Designing a nanobody against a HIT family protein

The target is a protein of the HIT (histidine triad) family. Its site lies mostly near the N-terminus, where a helix leads through a loop into a strand.

Target sequence: MECLFCQIVKGKIPSEVIFENKRVLAFLDVNPCSNGHTVVIPKKHYEKLSQIPDKEVKNLFSVVVKLAGKIQKQMKASAFNIGINDGEFAGQVIPHVHVHIIPRYKGDGGGSVHSIVQGRVNKNKLREIAEKIRR

The binder is a nanobody of 121 residues.

Starting sequence: QVQLVETGGGLVQPGGSLRLSCAASGFTISDYIMGWARQVPGKGLEWVSYITTSGIARYQDSVKGRFTISRDNAKSTVYLQMNSLKPEDTAVYYCATKPGYSGGGSYWSSWGQGTQVTVSS

Co-folded model of the target and the binder:
């Protein structure tokens, strides 16, 4: 079966679209975390961020940045979070790259990106970890 | 009872124009995404255009620039202005709706009976 977001791009599933160009579609999340919660997707199907060509990643993020500012202004939000669940263990349910824009409001009870995971870490291993990543 | 009734179809020469109307009853169309699909002979049903509750229109690539969807919520009516018609546009055109986010559902769920558009010399 064709993925849900491809069906939305093709109009088989209508959505509350707020932005569209040749390569990108943005629409309201149907299960929003906050008022104005928006999903921004490439129209072409890519399952993982690593599959998107550099030029298209730049185009996608350019749209995300512009929309985040517009949504914050129009919704009179105090701030926003931008996030991507990449991989099933990070909570990616639909296998199509999608970027969340979540407006934030005073008193909304939400956390920061630091609250996604609460694991034990050893600060004494930062040099070793950095060396592994640079290899 | 939800009803969608299409009118305005007919026979037209290539390059001509038609305006389709969809009269809706039994619900408040301002709460719903409204759209048009078509059944091309020998093919499945394909999306043509839809218009969101806030008035943003989307179009299939093959009709973009030639077709214009609009809605008149006060008259409970949706229109499809079709210009520069081609033989490939020959189809039965259906008006459709999907409940808005308040109504649930993902796909187009209510349909009219259709109106025939034939583009032929």
């Amino acid at each position: 079966m064709e993925c849900l977001f491809c069906q939305i791009v093709k109009g088989k599933i209508p959505s509350e679209v707020i932005f569209e160009n040749k390569r990108v579609l943005a629409f309201l999340d149907v299960n929003p975390c906050s008022n104005g919660h928006t999903v921004v997707i490439p129209k072409k199907h890519y399952e993982k961020l690593s599959q998107i060509p550099d030029k298209e990643v730049k185009n996608l993020f350019s749209v995300v940045v512009k929309l985040a500012g517009k949504i914050q202004k129009q919704m009179k939000a105090s701030a926003f979070n931008i996030g991507i669940n990449d991989g099933e263990f990070a909570g990616q349910v639909i296998p199509h790259v999608h970027v969340h824009i979540i407006p934030r409001y005073k008193g909304d009870g939400g956390g920061s990106v630091h609250s996604i995971v609460q694991g034990r870490v050893n600060k004494n291993k930062l040099r070793e970890i950095a060396e592994k990543i640079r290899r | 009872q939800v009803q969608l009734v299409e009118t305005g179809g007919g026979l037209v020469q290539p390059g001509g124009s038609l305006r389709l109307s969809c009269a809706a009853s039994g619900f408040t169309i301002s709460d719903y995404i409204m759209g048009w699909a078509r059944q091309v002979p020998g093919k499945g049903l394909e999306w043509v255009s839809y218009i969101t509750t806030s008035g943003i229109a989307r179009y299939q690539d093959s009709v973009k620039g030639r077709f214009t969807i609009s809605r008149d919520n006060a008259k409970s009516t949706v229109y499809l202005q079709m210009n520069s018609l081609k033989p490939e546009d020959t189809a039965v055109y259906y008006c459709a709706t999907k409940p808005g986010y308040s109504g649930g559902g993902s796909y187009w769920s209510s349909w009219g009976q259709g109106t025939q558009v034939t583009v032929s010399s």

Residues are numbered sequentially along each chain, not by an antibody scheme. At the start, the binder's CDR1, CDR2 and CDR3 loops gather around target P14, S15 and E16, while its framework residue W47 rests against target K10 and G11. All structures and binding changes described here are computational predictions, not observations. Each design is compared with the running best, initially the starting sequence.

1. Is Y50G with T52N an upgrade over the running best for binding? No, it's predicted to be a large downgrade. In CDR2, Y50 lies against target P14 and hydrogen-bonds to the backbone of target S15, while T52 touches target E16. The edited binder cannot be placed reliably. Glycine has neither ring nor hydroxyl, a plausible cause, though the asparagine may contribute.

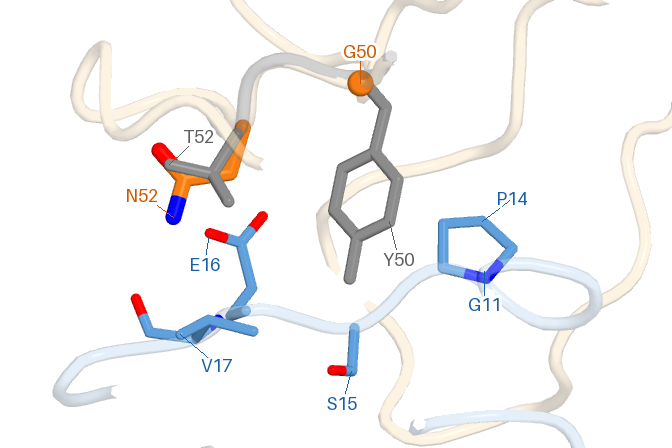
Y50G and T52N overlaid on the earlier pose, with old side chains in gray, new ones in orange, and target G11, P14, S15, E16 and V17 in blue. Here and below, any dashes link polar atoms that lie close in one sampled model; the text follows the consensus of the predictions, so the two can differ.

2. Is the design with T53N and S106G worth synthesizing for tighter binding? No, it's expected to bind far worse. T53 in CDR2 nestles against target E16 and hydrogen-bonds to it, while S106 in CDR3 only grazes target I13 and P14. No dependable binding arrangement emerges afterward. Asparagine can also donate hydrogen bonds, but perhaps from the wrong position.

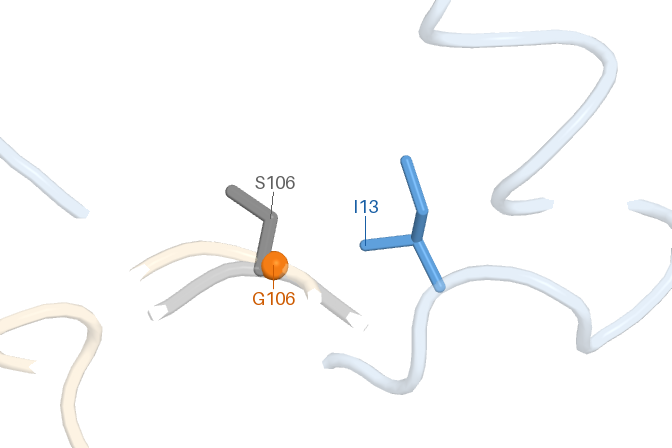
S106G overlaid on the earlier pose, beside target I13.

3. Do I33K and S54D make this a better binder? No, a far worse one, by prediction. I33 in CDR1 sits against target P14, S15 and E16, and S54 in CDR2 brushes that same glutamate. The new contacts are uncertain, but lysine may bring a charge into a close-fitting spot, and aspartate may repel target E16.

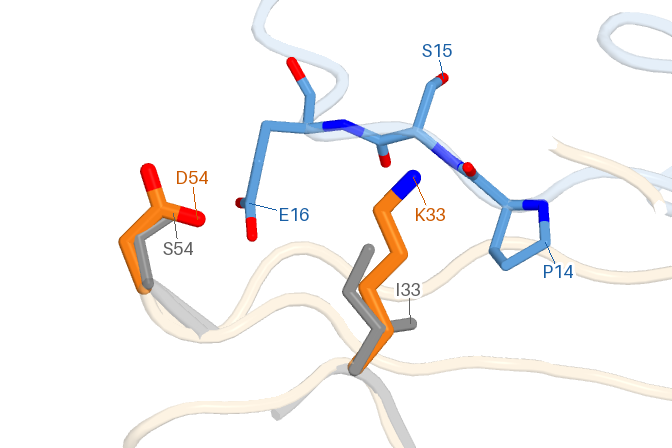
I33K and S54D overlaid on the earlier pose, with target P14, S15 and E16.

4. Is I33V with S106M positive, negative or null for affinity? Strongly negative, the prediction says, with no trustworthy placement on the target. Valine shortens the side chain that meets target P14, S15 and E16, while methionine adds bulk near target I13. Either a gap or crowding could be responsible.

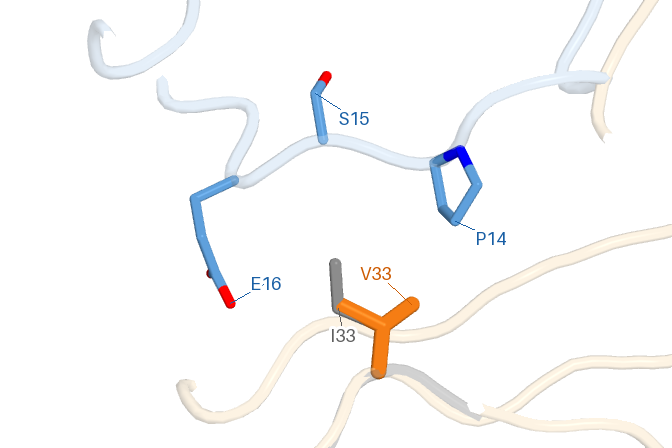
I33V overlaid on the earlier pose, with target P14, S15 and E16.

5. Should I56K and Y107R go into the affinity-maturation round? No; they're predicted to undermine binding severely. I56 in CDR2 contacts target V17, and Y107 in CDR3 leans on target Q7 and I13, hydrogen-bonding to the glutamine. The edited design finds no convincing fit, possibly because both edits put positive charges beside hydrophobic target residues.

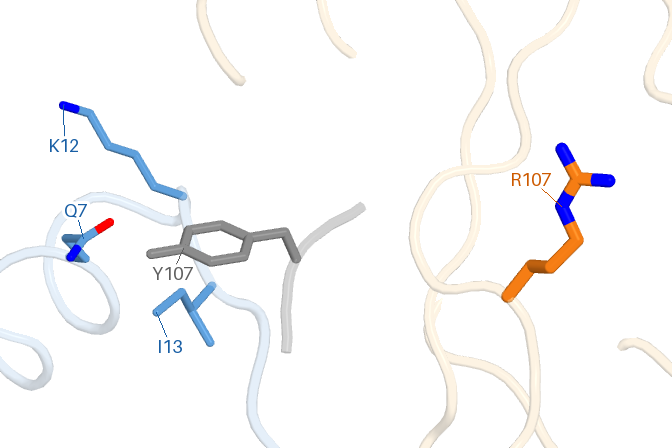
Y107R overlaid on the earlier pose, with target Q7, K12 and I13.

6. Is Y50G with T53S an upgrade over the running best? No, it's a steep computed downgrade, and the binder's position becomes uncertain. Serine keeps a hydroxyl that might still reach target E16, but glycine cannot replace tyrosine's contacts with target P14 and S15. Suspicion of Y50G grows, although it again has a partner edit.

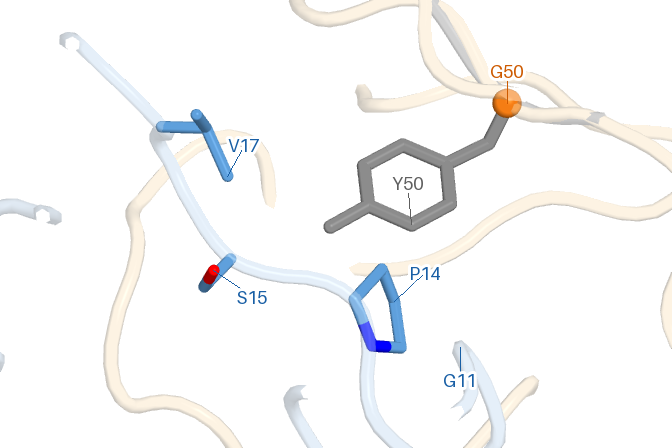
Y50G overlaid on the earlier pose, with target G11, P14, S15 and V17.

7. Is the design with I56F and Y107G worth synthesizing? Yes, it's predicted to bind far better. Where binder I56 reaches only target V17, F56 spreads across V17, I18, F19 and E20, suggesting that a broad ring suits this largely hydrophobic stretch. Binder G107 gives up the hydrogen bond to target Q7 and merely skims K12, I13 and P14. Elsewhere, binder T53 gains a backbone hydrogen bond to target E16, and binder K98 bonds to the backbone of target P14. The edits share the credit, and both enter the new running best.

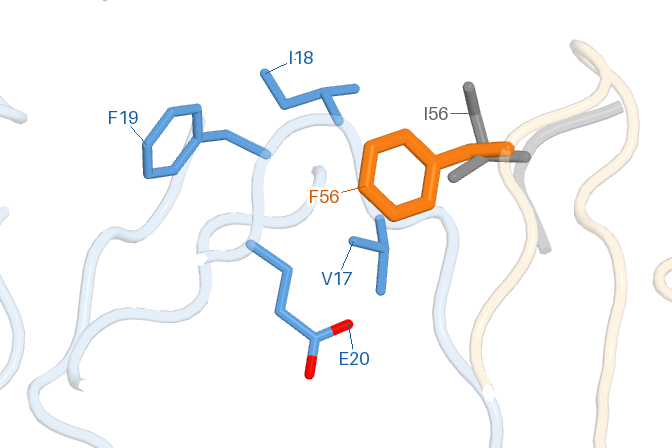
I56F with target V17, I18, F19 and E20.

8. Do R58K and G107K make this a better binder? No, the modelled binder is far worse and has no reliable placement. R58 in CDR2 hydrogen-bonds to the backbones of target I8 and V9, lies against V17, E20 and L25, and forms a salt bridge with E20. Lysine keeps the charge but lacks arginine's forked hydrogen-bonding tip, which may matter here. Binder K107 may also be repelled by target K12.

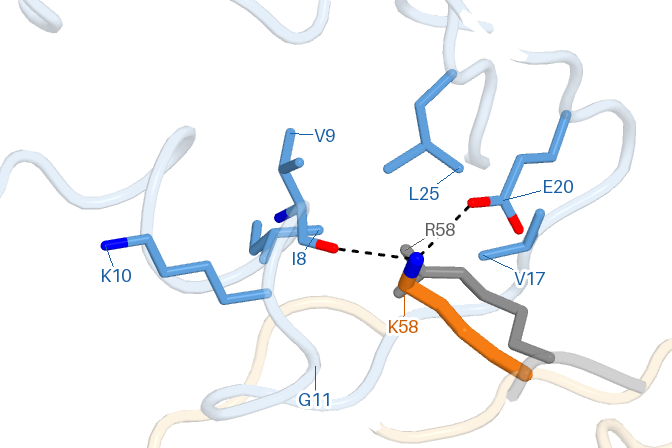
R58K with target I8, V9, V17, E20 and L25.

9. How does Y50A with T53K rate for affinity: positive, negative or null? Strongly negative, as computed. Alanine removes the ring against target P14 and the hydrogen bond to S15. Lysine might attract target E16, but is probably too long to copy threonine's close bonding to it. The new complex is too uncertain to show which matters more.

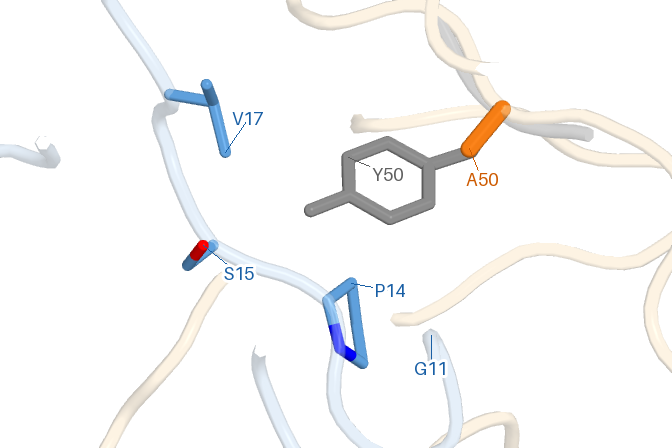
Y50A with target G11, P14, S15 and V17.

10. Should Y50H and Y101R go into the affinity-maturation round? No; they're expected to weaken binding. Binder H50 only grazes target G11, P14 and S15, losing tyrosine's hydrogen bond, perhaps because its smaller ring falls short. In CDR3, Y101 rests on target V30, whereas R101 makes no lasting contact. Binder K98 also loses its bond to target P14.

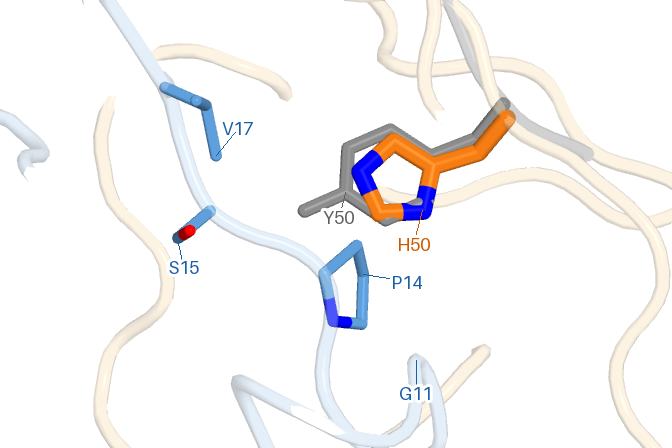
Y50H with target G11, P14, S15 and V17.

11. Is F56Y with G107Q an upgrade over the running best? No, it's a predicted downgrade. Binder Y56 still covers target V17, I18 and F19, but trades packing against E20 for a hydrogen bond to its backbone. Binder Q107 meets target I13 more firmly than glycine does, while binder T52 loses contact with target V17. The new contacts apparently fail to repay the lost packing.

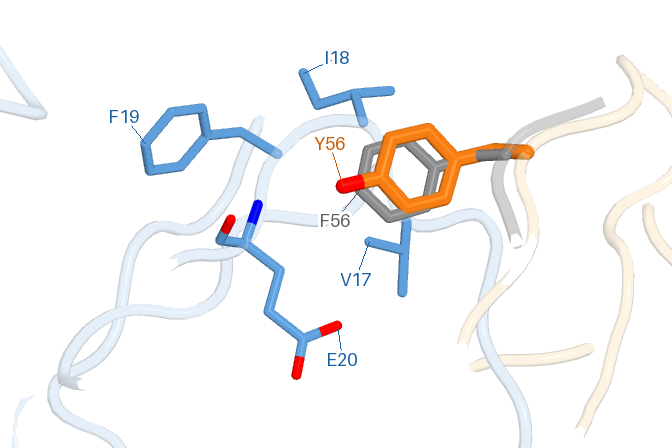
F56Y with target V17, I18, F19 and E20.

12. Is the design with R58H and G104I worth synthesizing? No, it's predicted to bind far worse, with no clear fit to the target. Histidine is short and mostly neutral, so it probably cannot link the backbones of target I8 and V9 with E20 as arginine does. Isoleucine may also stiffen or crowd CDR3, where G104 just brushes target V30.

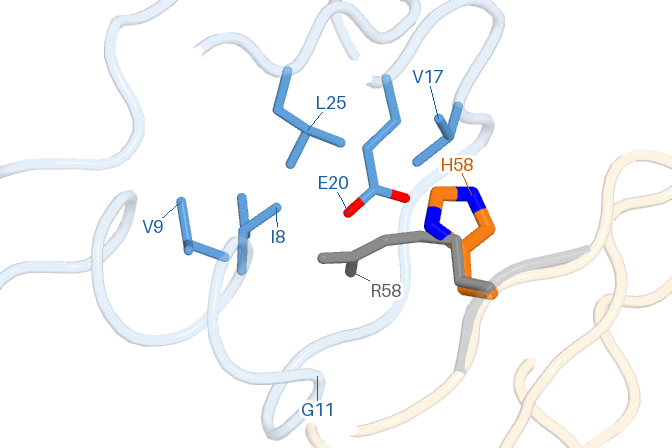
R58H overlaid on the earlier pose, with target I8, V9, V17, E20 and L25.

13. Do F56Y and S106R make this a better binder? No, a far worse one in the prediction. Binder Y56 repeats its contacts from design 11, and R106 presses against target L4 and I13, whereas serine only skims I13 and P14. Binder T52 loses its packing with target V17, binder R58 its packing with target E20, and binder K98 its bond to target P14. The bulkier side chains may be nudging the interface out of alignment.

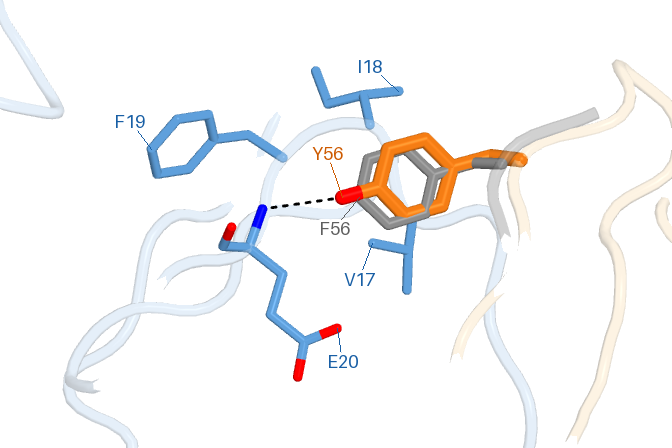
F56Y beside target V17, I18, F19 and E20.

14. Is G105S with S109D positive, negative or null for affinity? Positive, the prediction says, and both CDR3 edits join the running best. Binder S105 keeps glycine's faint contact with target L4 and I13 but not V30, and position 109 has no lasting target contact before or after. These contacts don't explain the gain. A shift in the loop might, since binder G104 now forms a backbone-to-backbone hydrogen bond with target P14. Meanwhile, binder T53 and K98 lose the bonds they gained in design 7.

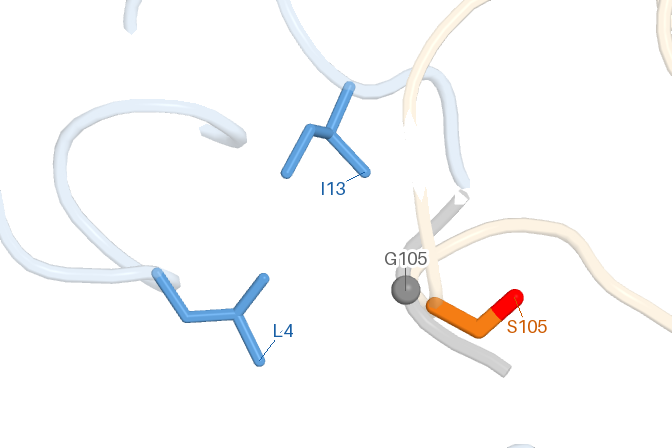
G105S with target L4 and I13.

15. Should F56L and G103D go into the affinity-maturation round? No; they sharply undermine modelled binding. Binder L56 reaches target V17 and I18 but misses F19 and E20. In CDR3, D103 gives up glycine's light touch on target P14, S15 and V30. Binder G104 loses its bond to target P14, and binder I33 its contact with target E16. Binder T52, T53 and S54 gain hydrogen bonds to that glutamate, seemingly too little to compensate.

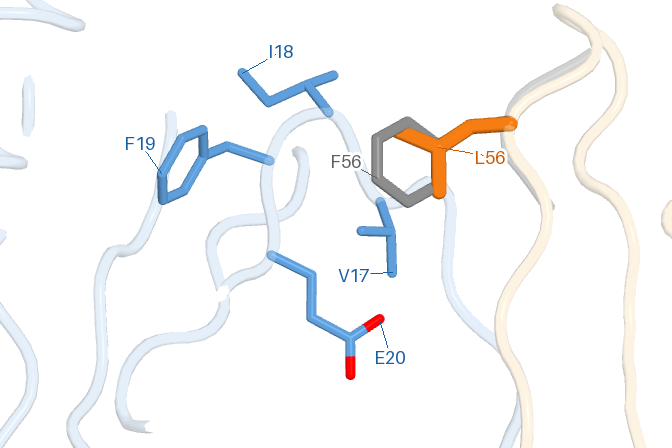
F56L with target V17, I18, F19 and E20.

The best overall is design 14, carrying I56F, G105S, Y107G and S109D. It is predicted to bind far better than the start, with a confidently modelled interface.

Final sequence: QVQLVETGGGLVQPGGSLRLSCAASGFTISDYIMGWARQVPGKGLEWVSYITTSGFARYQDSVKGRFTISRDNAKSTVYLQMNSLKPEDTAVYYCATKPGYSGGSSGWDSWGQGTQVTVSS

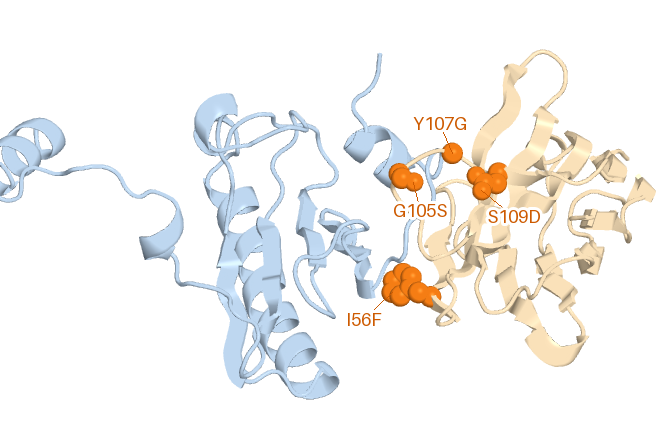
The whole final complex, with the target in pale blue, the binder in pale orange, and side chains that differ from the start as orange spheres.

The predictions favor a binder anchored by CDR2. That means tyrosine at 50 to cover target P14 and V17 and bond to the S15 backbone, threonine at 53 to bond to target E16, and phenylalanine at 56 to span target V17 through E20. Arginine at 58 ties the target's helix to E20. Around these, binder I33, T52 and K98 fit against the target's loop, and the unedited tryptophans W47 and W108 meet it around target G11.

In CDR3, the favored combination has glycine at 103, 104 and 107, serine at 105 and 106, and aspartate at 109. Small residues near the target may let the backbone approach P14.

The predictions disfavor designs that shrink binder Y50, replace R58, exchange F56 for leucine or tyrosine, or add lysine or arginine along the interface, and extra hydrogen bonds are no guarantee of improvement. Because the edits come in pairs, each single-position preference remains an inference.